The starting design was a 70-residue helical minibinder, and modelling found no dependable way for it to sit on its target, a PEP-CTERM protein-sorting domain-containing protein from Chroococcales (possibly just one domain of it).

Target sequence: MMTGWQKISMITSGLALSLTVSPINSVQAAIIPYTFSGTIEFGDLTGESFSGSFNYDDSLLTGSGYEVVDVSDLELTFLGNTFTAVNGDSTPRVEFSEGNFLGLYYSVSSFNPEFSLLPGFSDVSDAKFAYIGSNDAGFGTVQYTVVPEPFTLLGTGTALGLGLLFKRKLKQK

Starting binder sequence: MSPKQRRAKLLLRGAIKMYGEPGPDTREEKIEAARNFIEAAEEVLGLDPDAFTDDELAELFEEALEEAAQ

Modelled complex:
């Protein structure tokens, strides 16, 4: 992969890049899919999990300075509830510093407890999930993962399905 | 507002809701309370209480009070 450039946040490793990567070294806009998850580590809700997913368009990112990009298709699960962009106090967004992904900024004050996804300051490892209840507040760390290209996942599933069908057909003969 | 200021204000709002007391009345008391809360959460939240000026702490505390009352 990668020359170490972080502007395009696709999951590619040096070895995986050589075996699985599309030759799409495009300067065109890329929709970057992420998932995130974590567990509350402090407060009365310690041990509760949260998770979600979103997309963003990297076409306007420069890789320099502080940058903000609105996300699309946000979905978050917490305490058995599902939240989307319309539940948020404002449009959810991702933040970057010097081309480095810092995490999601997304706040929901219409739920009890209120909660927020908070980006890191210079490193995504500083990103937090925070909640505020009536008599409690707490925090957890957030893990972010770039989702592989959908075509790769679809192709793998289709090939496995077809292989099984051909195997059965051959045996019937 | 900077990302650190946003996080600090969220911390202060949570602290205000948790303790329920109006607490500090004077500007100096609010600054000290804000500094103490940030210091207590420094490792967990990655905040440095010394990175904020007294004016910033006072403003963040007032904003947190206003938001907590909503």
């Amino acid at each position: 992969m990668m020359t170490g450039w972080q502007k395009i946040s696709m999951i590619t490793s040096g070895l995986a890049l050589s075996l699985t990567v599309s030759p799409i070294n495009s300067v065109q806009a890329a929709i970057i899919p992420y998932t995130f998850s974590g567990t509350i580590e402090f407060g009365d809700l310690t041990g509760e999990s949260f998770s979600g997913s979103f997309n963003y368009d990297d076409s306007l990112l420069t890789g320099s300075g502080y940058e903000v990009v609105d996300v699309s298709d946000l979905e978050l699960t917490f305490l058995g509830n599902t939240f989307t962009a319309v539940n948020g106090d404002s449009t959810p967004r991702v933040e970057f510093s010097e081309g480095n992904f810092l995490g999601l900024y997304y706040s929901v004050s219409s739920f009890n407890p209120e909660f927020s996804l908070l980006p890191g300051f210079s490193d995504v490892s500083d990103a937090k999930f925070a909640y505020i209840g009536s008599n409690d507040a707490g925090f957890g760390t957030v893990q972010y993962t770039v989702v592989p290209e959908p075509f790769t996942l679809l192709g793998t599933g289709t090939a496995l399905g077809l292989g099984l069908l051909f195997k059965r057909k051959l045996k019937q003969k | 507002m900077s990302p650190k200021q946003r996080r600090a204000k969220l911390l202060l709002r949570g602290a205000i809701k948790m303790y329920g007391e109006p607490g500090p009345d004077t500007r100096e008391e609010k600054i000290e309370a804000a500094r103490n809360f940030i210091e207590a959460a420094e490792e967990v939240l990655g905040l440095d209480p010394d990175a904020f000026t007294d004016d910033e702490l006072a403003e963040l505390f007032e904003e947190a009070l206003e938001e907590a009352a909503q």

All structures and binding effects described here were computed, and none was measured. Each variant carried one binder mutation and was compared with its parent, the best design up to that point.

The first variant, P3M, replaced a proline near the start of the binder's first helix, which had no assignable contacts. The mutation was predicted to be deleterious. The binder still had no settled position, so contacts could not explain the result.

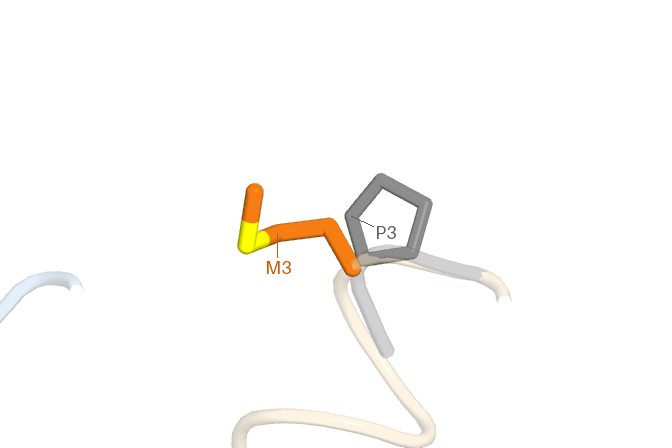
P3M in close-up, with no target residue near enough to draw; throughout, the old side chain is gray, the new one orange and target residues blue. In every panel, a dashed line is a polar contact in that particular model; only those that persist from model to model count as bonds in the text.

R13I exchanged a charged residue in the same helix, also without known partners, for a branched hydrophobic one. Predicted affinity was lower. Placement remained uncertain, leaving the cause unknown.

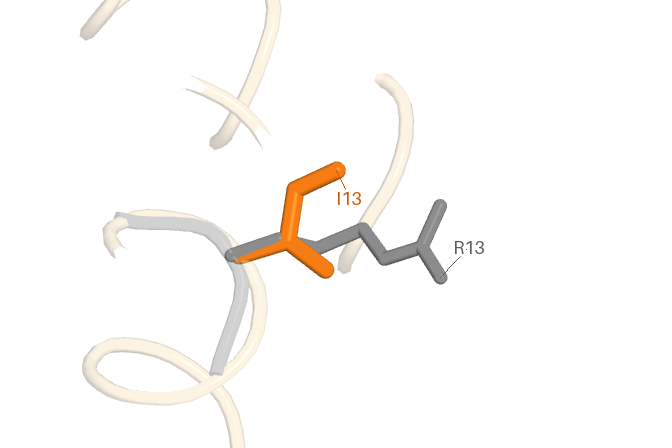
R13I, with no target residue close enough to be shown.

M18F put an aromatic ring in place of a flexible methionine in the first helix, again with no defined contacts to lose. It was expected to hurt. This variant also lacked a reliable binding mode from which to infer a reason.

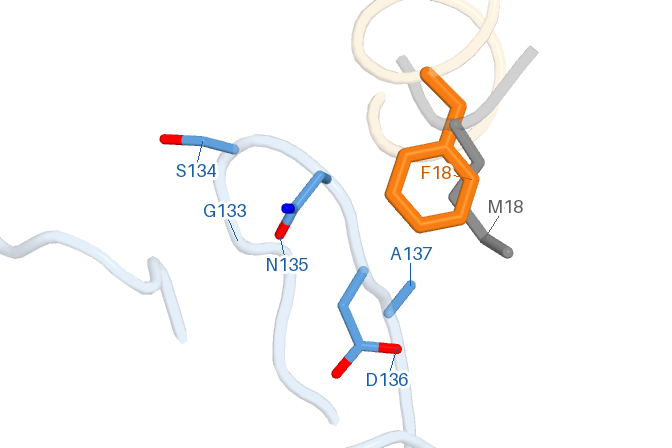
M18F beside the target segment from Gly133 to Ala137.

G46N added a polar side chain in the loop after the binder's second helix, where the glycine had no established partner. This was predicted to be advantageous, and the variant became the parent. The binder now took a defined position, with its Asn46 lying against target Phe121 and Asp126 and hydrogen bonding to the latter. An amide is a natural partner for a carboxylate, and this bond may have helped anchor the complex.

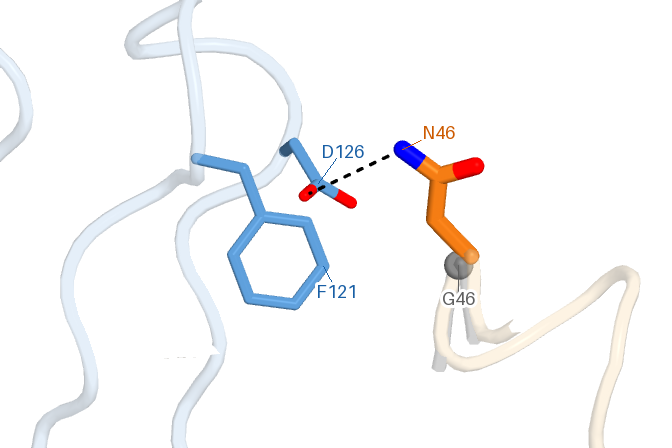
G46N with target Phe121 and Asp126.

P3M was then tried in the new parent, where binder Pro3 rested on target Phe121. The prediction was strongly damaging. The binder no longer settled in one place. Proline's compact ring can stack against an aromatic face, a fit that flexible methionine may not have reproduced.

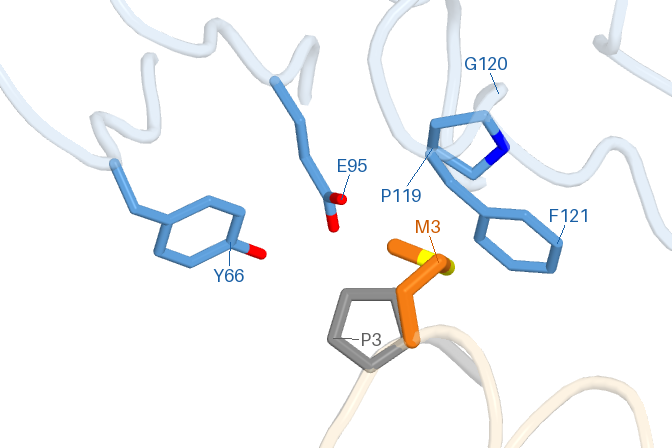
P3M near target Tyr66, Glu95 and Phe121.

L10A shortened a first-helix leucine that touched target Leu118 and Ile132. Predicted affinity fell sharply, and the binding mode became uncertain. Alanine was probably too small to cover this hydrophobic patch.

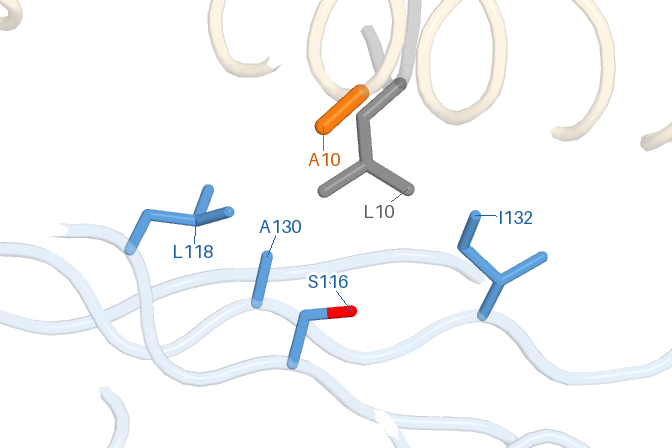
L10A with target Ser116, Leu118, Ala130 and Ile132.

K17S removed a first-helix lysine that formed a salt bridge with target Glu114 and leaned on target Ile132. The mutation was predicted to be highly beneficial and was carried forward. Binder Ser17 hydrogen bonded to the backbone of target Gly133 and Ser134, while binder Leu10 gained contact with target Ala130. A short hydroxyl side chain probably let the helix fit more closely against this target loop, outweighing the lost salt bridge.

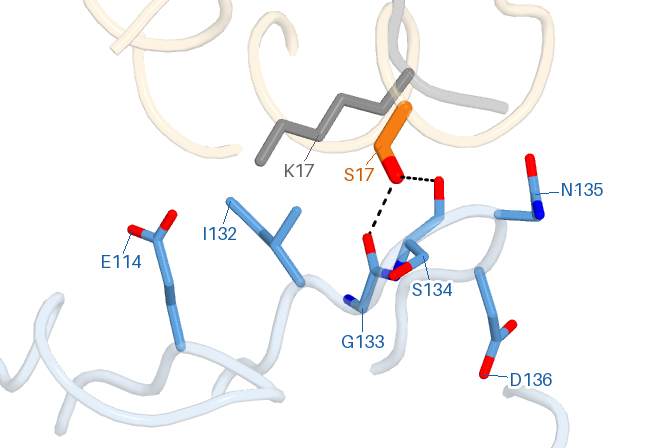
K17S with target Glu114, Ile132, Gly133 and Ser134.

L45M changed a second-helix leucine that lay against target Lys128 and Phe139. It was expected to help, and it joined G46N and K17S in the parent. Binder Met45 touched only Phe139. Elsewhere, binder Leu10 lost its contact with target Ala130, and binder Arg7 came near the like-charged target Lys128. These changes do not explain the gain, although unbranched methionine may have adapted better to the aromatic ring.

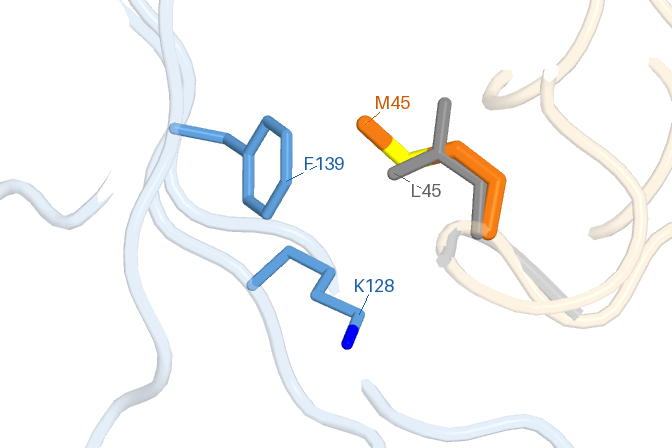
L45M with target Lys128 and Phe139.

L47S made a small polar residue of a binder loop leucine that contacted target Phe121. The change was predicted to be severely deleterious. Ser47 found no lasting partner, and the binder adopted a different position, suggesting that the leucine's hydrophobic contact had helped set its orientation.

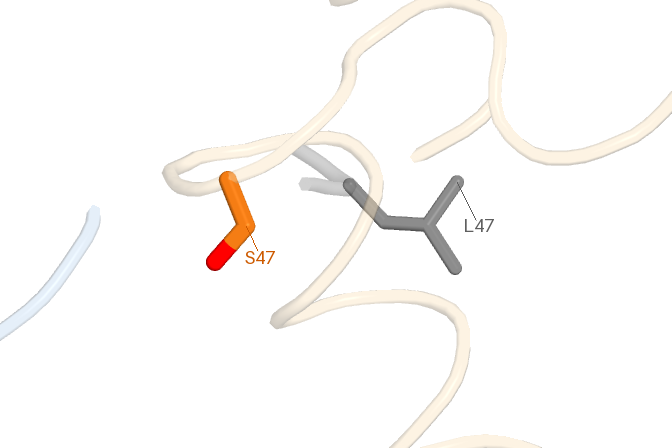
L47S, with no target residue within drawing range.

L10K introduced a charge where the binder's leucine met target Leu118 and Ile132. Predicted affinity was far lower. The complex lost its defined arrangement, plausibly because burying an ammonium group against nonpolar side chains is costly.

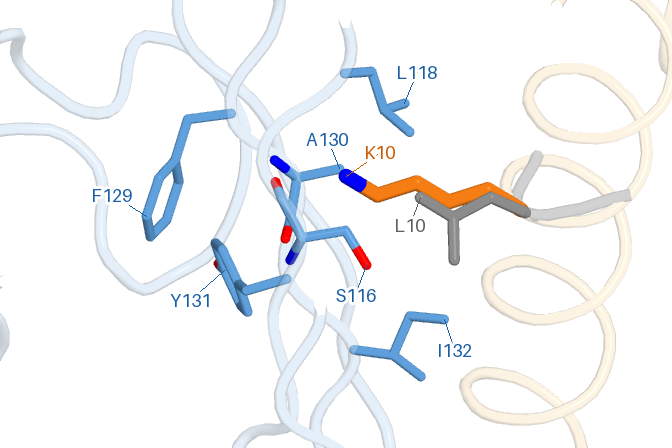
L10K among target Ser116, Leu118, Ala130 and Ile132.

R7V replaced a richly connected arginine in the binder's first helix. It lay along target Leu118, Phe121 and Lys128, despite sharing the lysine's charge, hydrogen bonded to the backbone of target Pro119 and Asp126, and formed a salt bridge with Asp126. The mutation was expected to hurt badly. No reliable placement remained, consistent with valine having neither the reach nor the polar groups for that network.

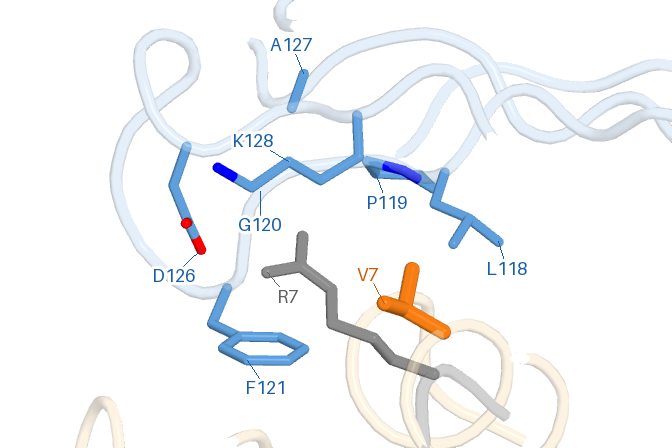
R7V with target Leu118, Pro119, Phe121, Asp126 and Lys128.

L47Y offered an aromatic side chain in place of the binder leucine touching target Phe121. It was predicted to be very damaging, and the binder's position became unclear. Taken with the serine variant, this suggested that the site favored a medium-sized nonpolar residue, with tyrosine perhaps too bulky or too polar.

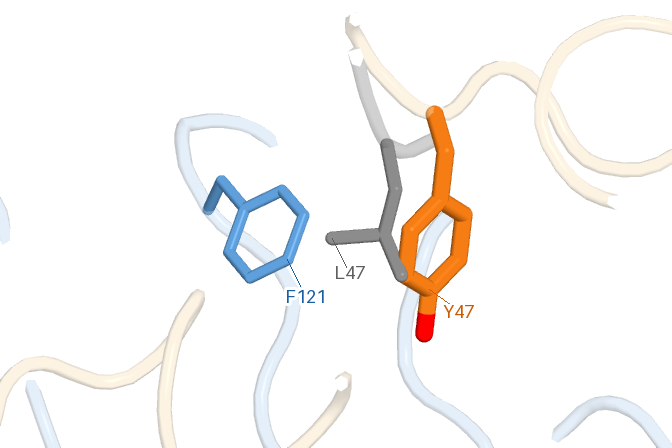
L47Y next to target Phe121.

L10F enlarged the binder residue resting on target Leu118 and Ile132 while keeping it hydrophobic. This was predicted to be deleterious, though less so than alanine or lysine had been. The ring kept Ile132 and reached target Ser116, Ala130 and Tyr131, but lost Leu118. Hydrophobicity probably preserved the docking, while leucine's shape fitted better; touching more residues was not enough.

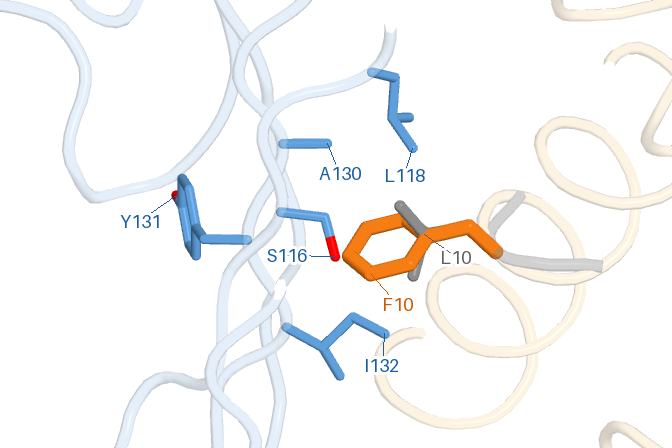
L10F with target Ser116, Leu118, Ala130, Tyr131 and Ile132.

R13N substituted a short, neutral amide for the binder arginine that formed a salt bridge with target Glu114 and lay on target Ile132. Predicted affinity dropped steeply. Asn13 still touched Ile132, and binder Leu10 regained target Ala130, but the salt bridge was gone, which was the likely cost.

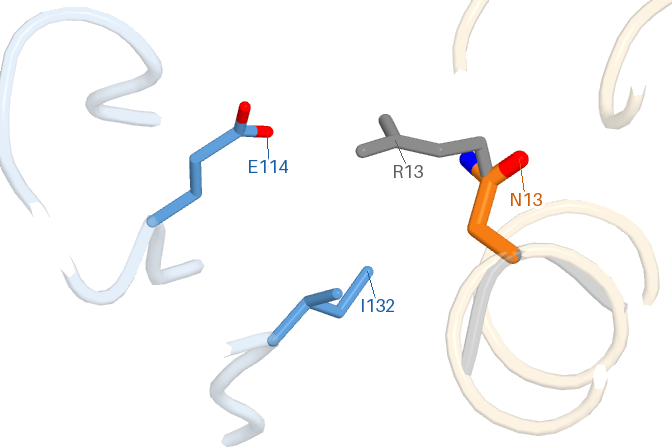
R13N with target Glu114 and Ile132.

R7K kept the positive charge at the binder position that engaged target Asp126, the Pro119 backbone and the side chains of Leu118, Phe121 and Lys128. The predicted effect was severely damaging. As with valine, the binder could not be placed reliably. Charge alone appeared insufficient, probably because arginine's flat guanidinium group can donate hydrogen bonds in an arrangement that lysine cannot match.

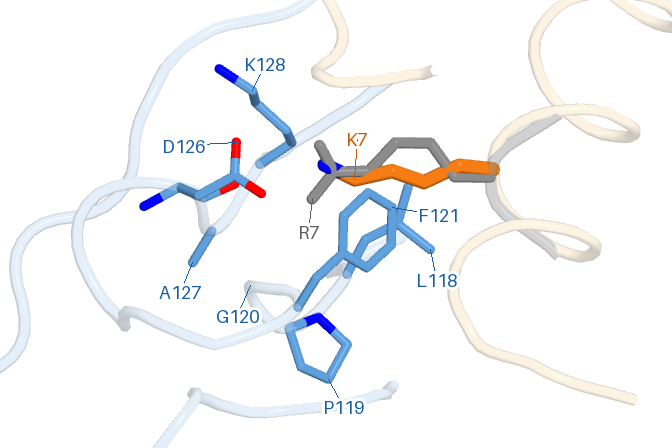
R7K with target Leu118, Pro119, Phe121, Asp126 and Lys128.

P3E placed an acid at binder Pro3, which in this parent touched both Tyr66 and Phe121 of the target. It was expected to hurt greatly, and the docking became ill defined. Since uncharged methionine had also fared poorly, loss of proline's rigid ring was a likelier common cause than charge.

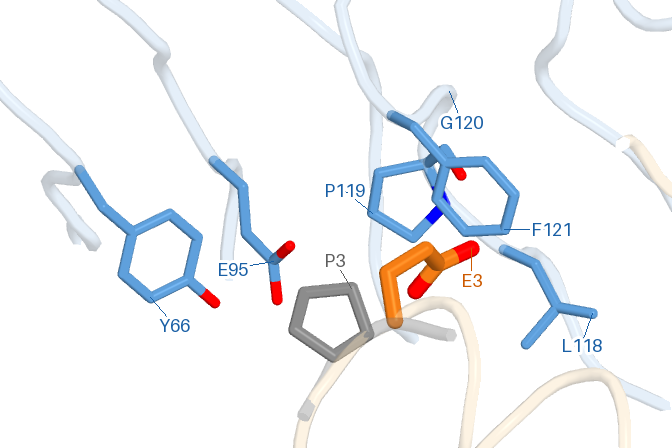
P3E near target Tyr66, Glu95 and Phe121.

R13M put a long, uncharged side chain in place of the binder arginine paired with target Glu114 and resting on target Ile132. Predicted affinity was much lower. Like asparagine, methionine kept the Ile132 contact without the salt bridge, so the charge pair seemed to be what both lacked.

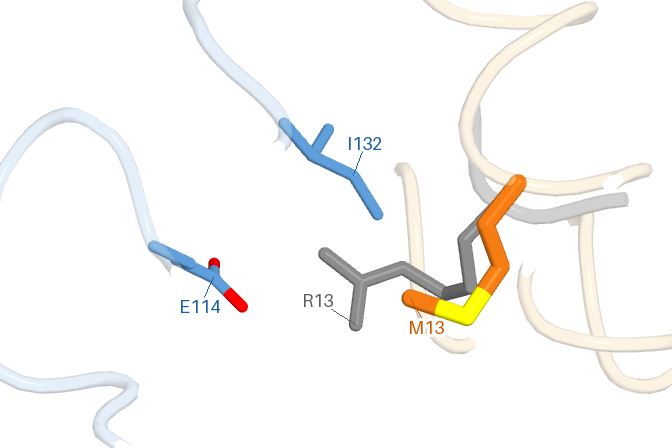
R13M with target Glu114 and Ile132.

The best design overall combined G46N, K17S and L45M. Its predicted affinity was far higher than that of the start, and its interface was modelled with confidence.

Final binder sequence: MSPKQRRAKLLLRGAISMYGEPGPDTREEKIEAARNFIEAAEEVMNLDPDAFTDDELAELFEEALEEAAQ

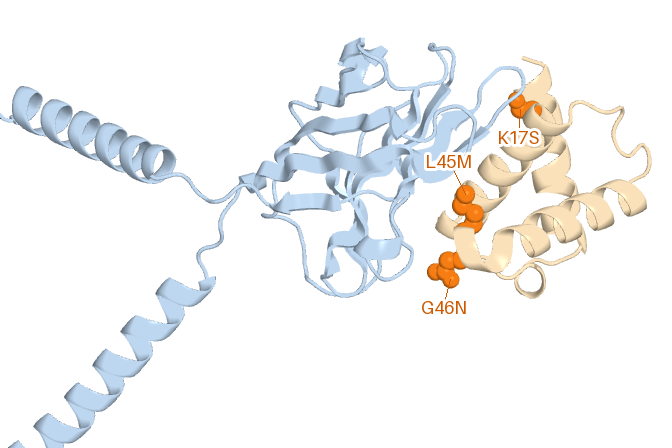
The final complex, with the target in pale blue, the binder in pale orange and the side chains that differ from the start as orange spheres.

For this target, the predictions favored a binder that gripped the loop around Phe121 and Asp126 from both its first helix and the loop after its second. Binder Pro3 and Leu47 supplied compact nonpolar surfaces for Phe121, while binder Arg7 and Asn46 supplied hydrogen bonds to Asp126. Across the target's strands, the binder's preferred residues were leucine at position 10 for Leu118 and Ile132, arginine at 13 for Glu114, and methionine at 45 for Phe139. At binder position 17, a small hydroxyl able to reach the backbone of target Gly133 and Ser134 was favored over lysine.

Other modelled contacts were not tested by mutation once the binder had docked. These included binder Lys4 with target Phe121, binder Arg6 with target Glu95 and Tyr105, binder Met18 with target Phe42, Asp136 and Ala137, and binder Val44 with target Phe139 and, through a backbone hydrogen bond, Lys128.

The predictions argued against replacing binder Pro3, swapping binder Arg7 even for lysine, or removing the charge at binder position 13. They also disfavored small, polar or aromatic substitutes for the binder's leucines at 10 and 47.